# Editing a nanobody against a bacterial MIP18 family-like protein

The target is a bacterial protein with a MIP18 family-like domain, and the binder is a nanobody (VHH).

Target sequence: MSQSVKAELLDWLKPVQDPELHMSLVDLGLIYDADLDEAGKALIKMTLTSPGCPAADYLTHLVKERLLEKQGISEAQVDLVWEPQWNPTEMASEECKEVLGLW

Starting binder: QVQLVETGGGSVQAGDSLTLSCAASERDSNLVNDGWYRQVPGKEREPVAALNLWLGGTNYADSVEGRFTISRDNAKNTMYLRMSSLKPEDTAVYYCAAVYRESPGRFYRYWGQGTQVTVSS

The site combines a loop around the target's Leu21, His22 and Met23, the loop residues Thr49 and Trp86, and a helix end and tail running from Glu98 to Trp103. Numbering is sequential along each chain and follows no antibody scheme.

All structures and binding effects here come from prediction, not measurement. Each trial edits the incumbent, the best design so far, and its edits carry forward only if the variant becomes the new incumbent.

## Trial 1

Q: Does V32R improve complementarity with the target?

A: No, predicted binding worsens greatly. The binder's Val32, in CDR1, rests against the target's Leu21 and Val99. With arginine, the model cannot place the binder reliably. A long, charged side chain probably fits poorly between these hydrophobic residues.

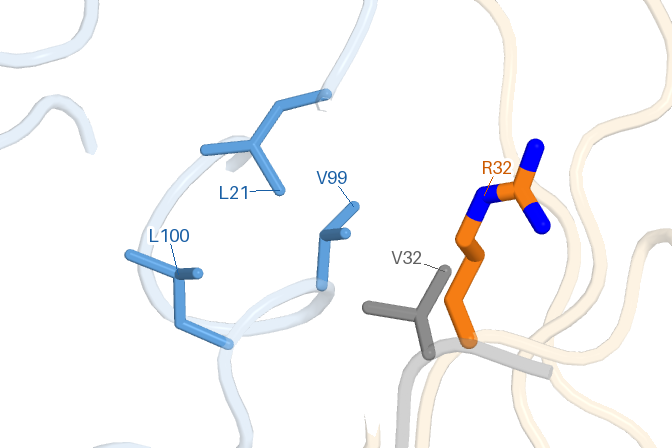
V32R beside the target's Leu21, Val99 and Leu100, with the old side chain gray, the new one orange and target residues blue. Only one of the repeated predictions is pictured each time, with dashes for its possible hydrogen bonds; the description keeps to bonds found in a majority of the models.

## Trial 2

Q: Imagine the incumbent with A50L/F107Y/R109N. How would its affinity compare?

A: Predicted affinity is lower. The binder's Ala50 (CDR2) lies against the target's Gly101 and Trp103. In CDR3, Phe107 covers the target's Leu21, Met23 and Val99, and Arg109 hydrogen-bonds to the target's Glu98 backbone. The variant has no dependable pose. Crowding by leucine, tyrosine's added hydroxyl or asparagine's shorter reach could each contribute.

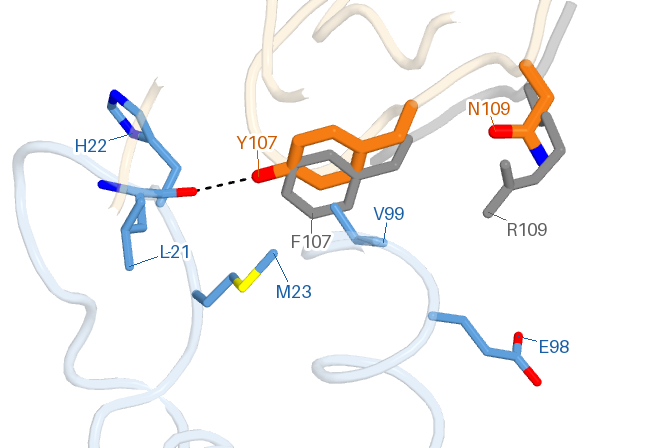
F107Y and R109N near the target's Leu21, Met23, Glu98 and Val99.

## Trial 3

Q: Is the N59H/F107L variant a weaker or stronger partner?

A: Weaker, the prediction suggests. The binder's Asn59 (CDR2) hydrogen-bonds to the target's Gly101 backbone and leans on its Trp103. Histidine changes that bonding geometry, while leucine gives up Phe107's flat ring. Either might matter, but the variant's placement is too uncertain to tell.

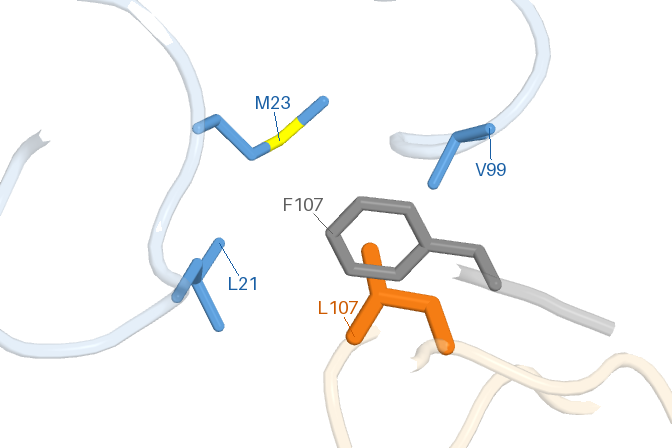
F107L with the target's Leu21, Met23 and Val99.

## Trial 4

Q: Does V32A/N59T/F107D make the binder stick better?

A: No, it makes computed binding worse, and no clear binding mode emerges. Alanine offers less surface to the target's Leu21 and Val99, threonine may fall short of the target's Gly101, and aspartate brings charge to the hydrophobic patch under the binder's Phe107. These effects cannot be separated.

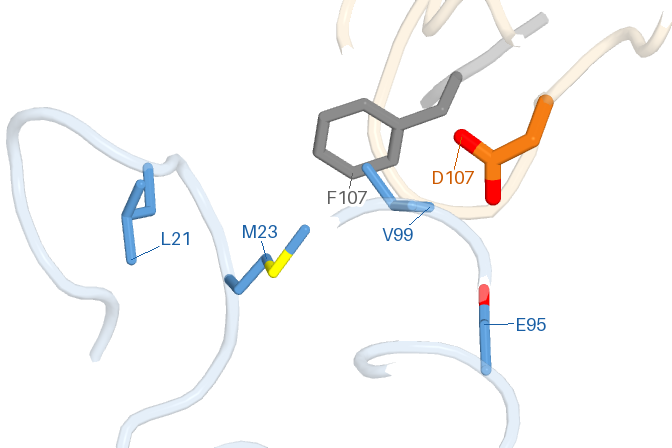
F107D among the target's Leu21, Met23, Glu95 and Val99.

## Trial 5

Q: Does N33M/N52W weaken or strengthen the binder's grip?

A: It weakens the predicted grip sharply. The binder's Asn33 (CDR1) and Asn52 (CDR2) hydrogen-bond to the backbone of the target's Val99 and Leu100, respectively, and Asn33 also packs against Leu100. The variant finds no settled position. Bulky, largely nonpolar replacements may both crowd this stretch and leave its backbone without partners.

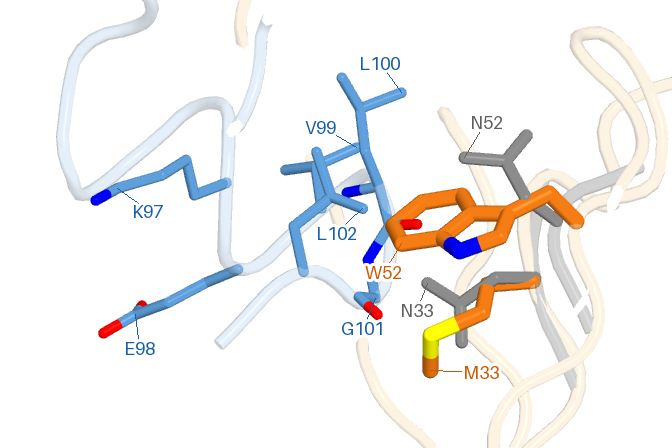
N33M and N52W laid onto the incumbent's pose, beside the target's Val99, Leu100 and Gly101.

## Trial 6

Q: Does R109F make the binder stickier?

A: No, it is predicted to be about equally sticky, so the incumbent stays. The binder's Arg109 loses its hydrogen bond to the target's Glu98 backbone, and phenylalanine only grazes the target's Glu98 and Val99. That bond therefore seems dispensable here.

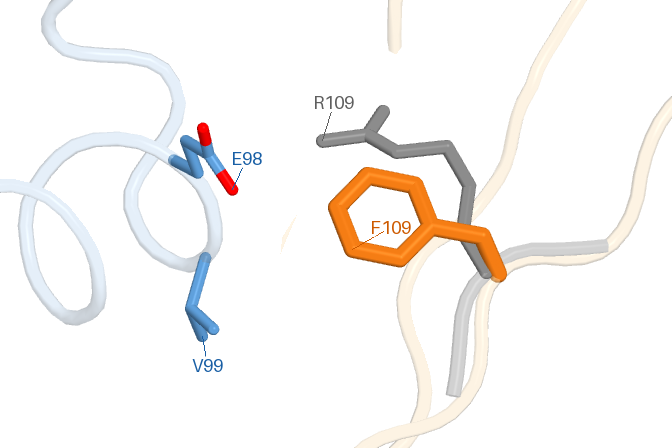
R109F next to the target's Glu98 and Val99.

## Trial 7

Q: Does N59G/F107M improve the fit at the interface?

A: No, modelled binding becomes much worse, with no trustworthy pose. Glycine removes the side chain that meets the target's Gly101 and Trp103. Methionine keeps binder position 107 hydrophobic but swaps a rigid ring for a flexible chain. Either change could be responsible.

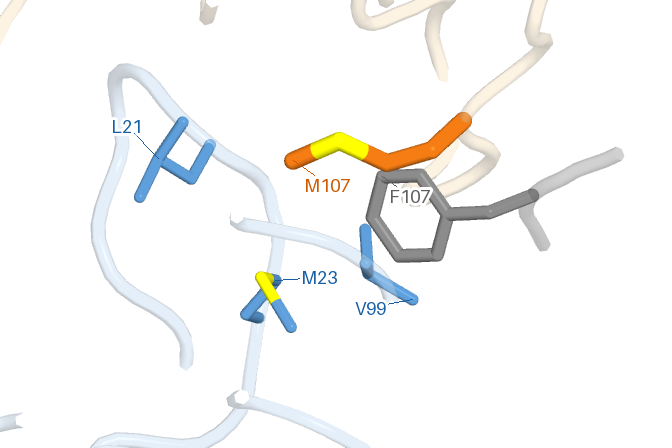
F107M facing the target's Leu21, Met23 and Val99.

## Trial 8

Q: Suppose the only edit is L53W. How would affinity compare?

A: Predicted affinity is roughly unchanged, and the edit is dropped. Neither leucine nor tryptophan at this CDR2 position makes steady contact with the target, so the extra bulk probably has nothing to engage. The binder's Asn33 gains contact with the target's Gly101, without evident benefit.

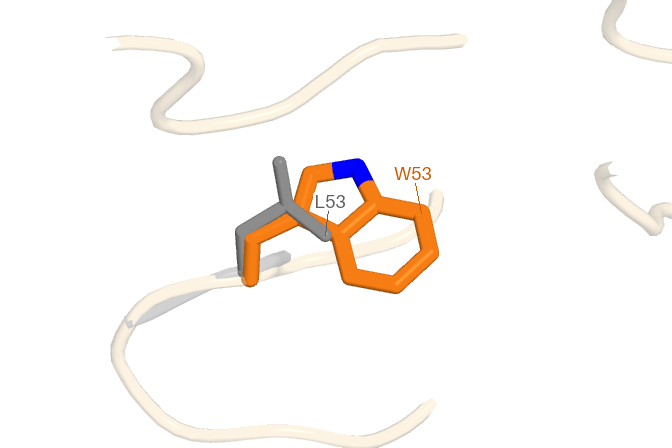
L53W, with no target residue close enough to be drawn.

## Trial 9

Q: Is the G105E variant a weaker or stronger partner?

A: Weaker, by prediction. The binder's Gly105, in CDR3, just brushes the target's Leu21 and His22. With glutamate, the complex no longer has a well-defined arrangement. The loop may need glycine's small size or backbone freedom, and a negative charge may sit badly beside Leu21.

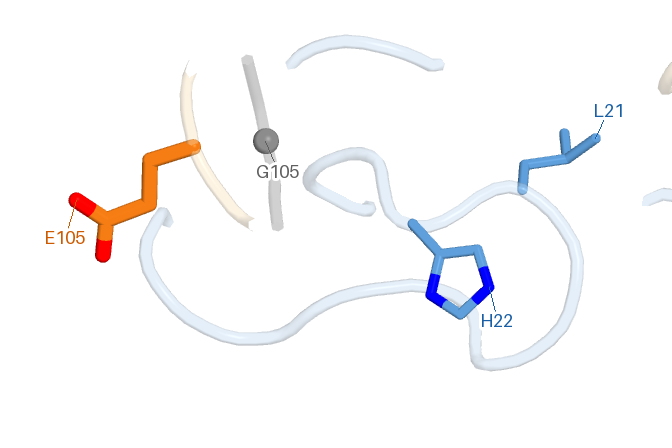
G105E near the target's Leu21 and His22.

## Trial 10

Q: Would L55M/N59G/R101Y help the binder stick?

A: No, it makes predicted binding far worse. The binder's Leu55 (CDR2) nestles against the target's Thr49 and Trp86, and its Arg101 (CDR3) lies along the target's Leu21 and His22. The variant reshapes both side chains, strips away Asn59's, and cannot be positioned with confidence. N59G also featured in trial 7, making it a suspect, though unproven.

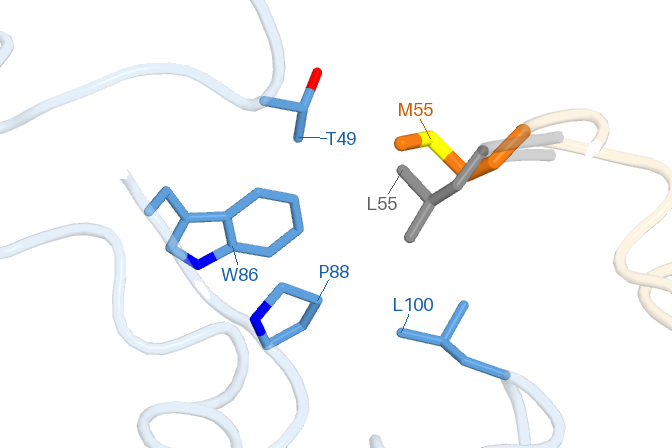
L55M laid onto the incumbent's pose, near the target's Thr49, Trp86 and Leu100.

## Trial 11

Q: Could you advise whether N33D/N59R weakens or strengthens the grip?

A: It weakens the modelled grip greatly, leaving the pose unresolved. Both binder asparagines hydrogen-bond to target backbone, at Val99 and Gly101. Aspartate cannot donate a hydrogen bond as the amide can, and arginine may be too long for its spot. Both explanations are tentative.

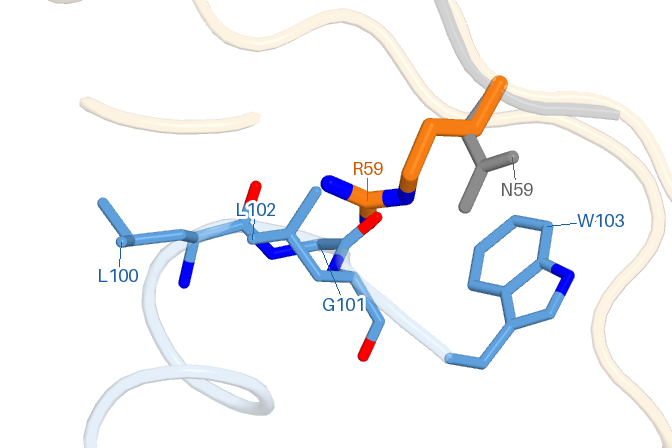
N59R laid onto the incumbent's pose, beside the target's Gly101, Leu102 and Trp103.

## Trial 12

Q: Does L55I/N59S/R101D make the binder stickier?

A: No, it is predicted to be less sticky, and its placement is uncertain. Isoleucine alters the shape presented to the target's Thr49 and Trp86, serine shortens the reach to the target's Gly101, and aspartate reverses the charge beside the target's Leu21 and His22. No single cause stands out.

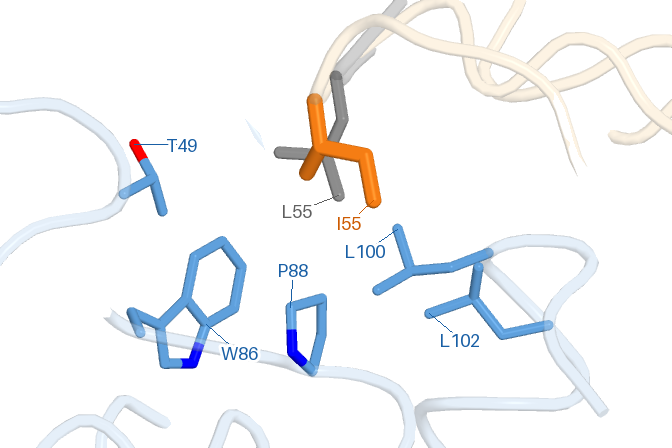
L55I with the target's Thr49, Trp86, Leu100 and Leu102.

## Trial 13

Q: Does N59G/G105S improve complementarity?

A: No, computed binding falls steeply, with no convincing pose. The binder loses Asn59's hold on the target's Gly101 and Trp103, and gains a side chain close to the target's Leu21 and His22. N59G again accompanies a large loss, but trial 9 suggests that position 105 is sensitive too.

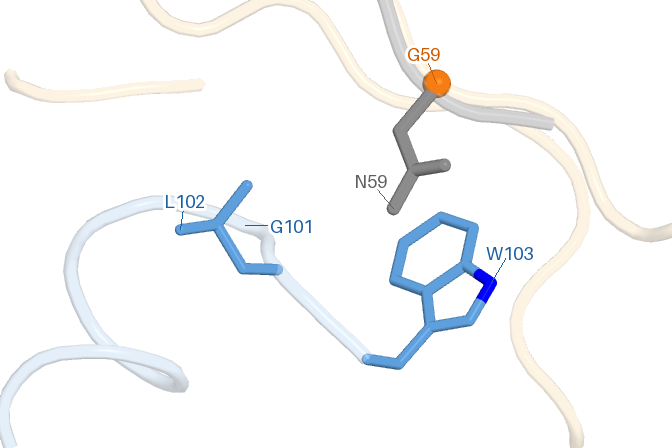
N59G laid onto the incumbent's pose, by the target's Gly101, Leu102 and Trp103.

## Trial 14

Q: Imagine the incumbent with V32I/N33S/G57I. How would its affinity compare?

A: Predicted affinity is higher, and this variant becomes the incumbent. The binder's Ile32 keeps contact with the target's Leu21 but not its Val99. Ser33 preserves the hydrogen bond to the target's Val99 backbone and the packing on its Leu100. In CDR2, Ile57 reaches the target's Leu102, where glycine made no steady contact.

Elsewhere, the binder's Asn52 and Ala61 gain packing on the target's Leu100 and Trp103, respectively, while Trp54 loses the target's Asp18 and Leu55 loses its Thr49. New hydrophobic contact with the backbone bond intact plausibly helps, but the three edits share the credit.

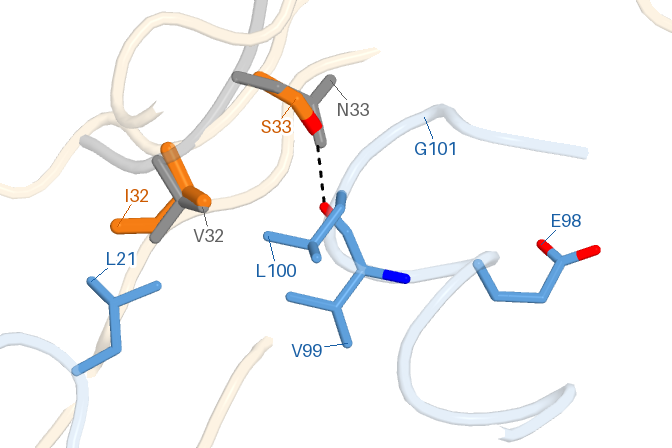
V32I and N33S beside the target's Leu21, Val99 and Leu100.

## Trial 15

Q: Is the S29D/R101V variant a weaker or stronger partner?

A: Weaker, the model indicates. Binder position 29 (CDR1) has no steady target contact before or after. Arg101 lies against the target's Leu21, whereas Val101 makes no lasting contact, and the binder's Phe107 also loses Leu21. Reduced cover of that leucine may matter, as may the shift toward negative charge against an acidic target.

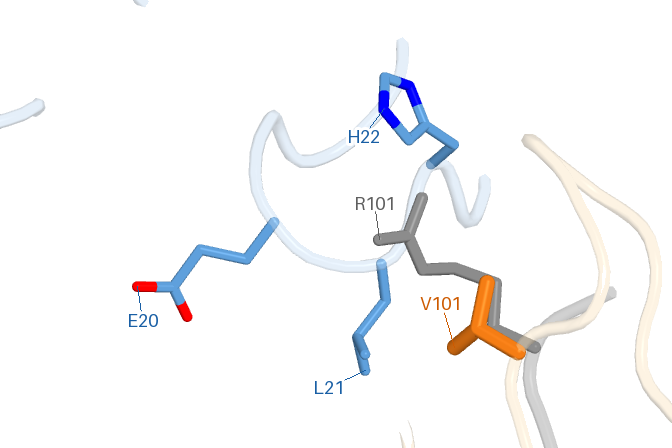
R101V near the target's Glu20, Leu21 and His22.

## Trial 16

Q: Does D28P/Y108V make the binder stick better?

A: No, predicted binding stays roughly where it was, so neither edit is kept. Binder positions 28 (CDR1) and 108 (CDR3) lack steady contact with the target in both designs, which probably explains their tolerance. The binder's Ala61 slips off the target's Trp103 at no apparent cost.

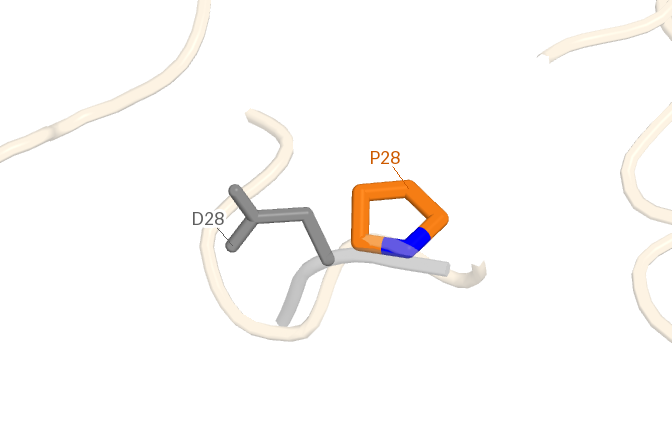
D28P, with no target residue near enough to be shown.

## Trial 17

Q: Does W54P/R101V weaken or strengthen the grip?

A: It strengthens the predicted grip, giving a new incumbent. The binder's Trp54 (CDR2) hydrogen-bonds to the target's Glu20 and touches its Leu21, Leu28, Thr49 and Leu100; proline keeps only Leu21. Position 101 moves from the target's Leu21 to its His22. The binder's Leu55 picks up Leu21, and Phe107 picks up His22. The binder's Ala61, Val99 and Pro104 lose packing on the target's Trp103, Val99 and His22, respectively.

Contacts alone do not explain the gain. Proline may stiffen CDR2 or let the loops settle differently. R101V also appeared in the weaker variant of trial 15, so its effect remains unclear.

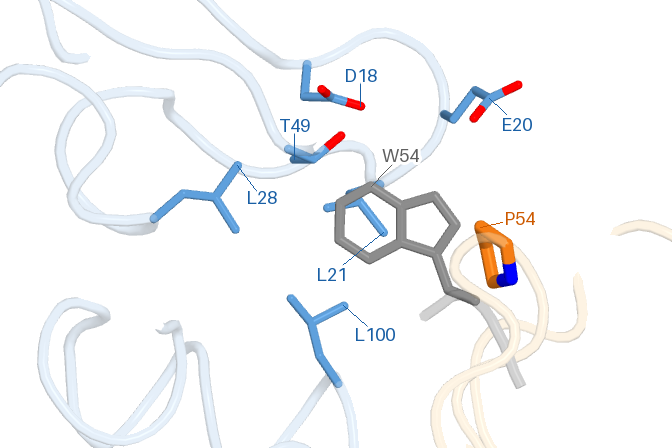
W54P among the target's Glu20, Leu21, Leu28, Thr49 and Leu100.

## Trial 18

Q: Does V99T make the binder stickier?

A: Yes, it is predicted to be stickier, and it takes over as incumbent. The binder's Val99, in CDR3, only skims the target's Val99, as does the similarly shaped but more polar threonine. The binder's Phe107 gains contact with the target's Leu100, so the benefit may be indirect, through a small adjustment of the loop.

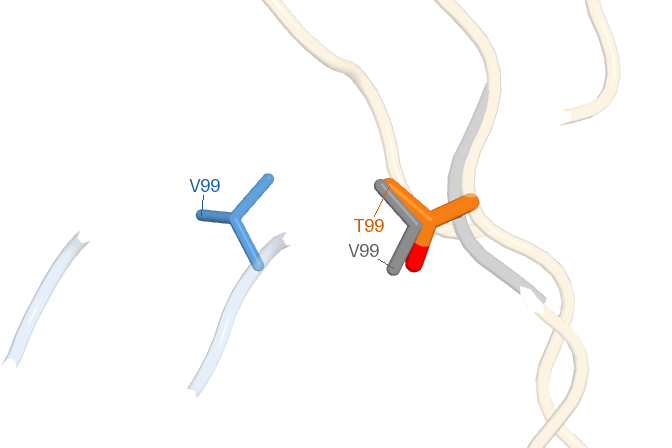
V99T opposite the target's Val99.

## The resulting design

The best design carries V32I/N33S/W54P/G57I/V99T/R101V. It is predicted to bind far better than the starting nanobody, although confidence in its modelled interface is only moderate.

Final binder: QVQLVETGGGSVQAGDSLTLSCAASERDSNLISDGWYRQVPGKEREPVAALNLPLGITNYADSVEGRFTISRDNAKNTMYLRMSSLKPEDTAVYYCAATYVESPGRFYRYWGQGTQVTVSS

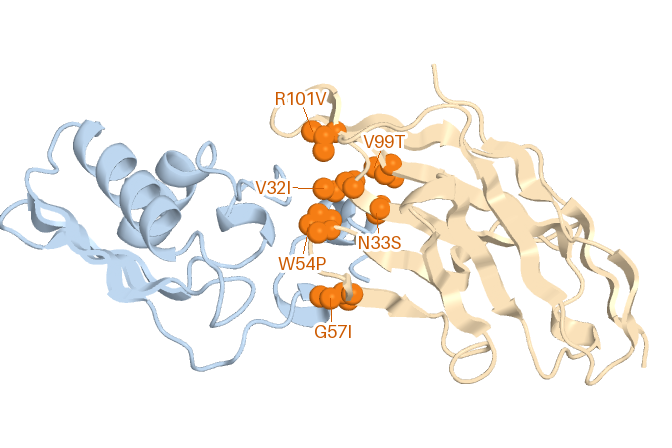
The whole final complex, with the target pale blue, the binder pale orange and side chains that differ from the start as orange spheres.

## What this target wants from a binder

The predictions favor small polar side chains along the target's exposed backbone: the binder's Ser33, Asn52 and Asn59 hydrogen-bond to the target's Val99, Leu100 and Gly101, respectively.

They also favor hydrophobic cover around those bonds. The binder's Ile32, Pro54 and Leu55 meet the target's Leu21, Leu55 and Ile57 meet its Leu102, and Pro47 and Ala50 meet its Trp103. The binder's aromatic Phe107 spans the target's His22, Met23, Val99 and Leu100. Every variant replacing Asn59 or Phe107 fares worse, though always with other edits present.

In CDR3, the predictions favor threonine at 99 and glycine at 105, which ends up in a backbone hydrogen bond with the target's His22. The binder's Tyr37 hydrogen-bonds to the target's Glu98, and Arg109 forms a salt bridge with it, although Arg109 was replaceable in the starting design.

The predictions disfavor arginine at binder position 32, glutamate at 105, and bulky residues at 33 and 52 together. Edits at 28, 53 and 108, which lack steady target contact, show little promise.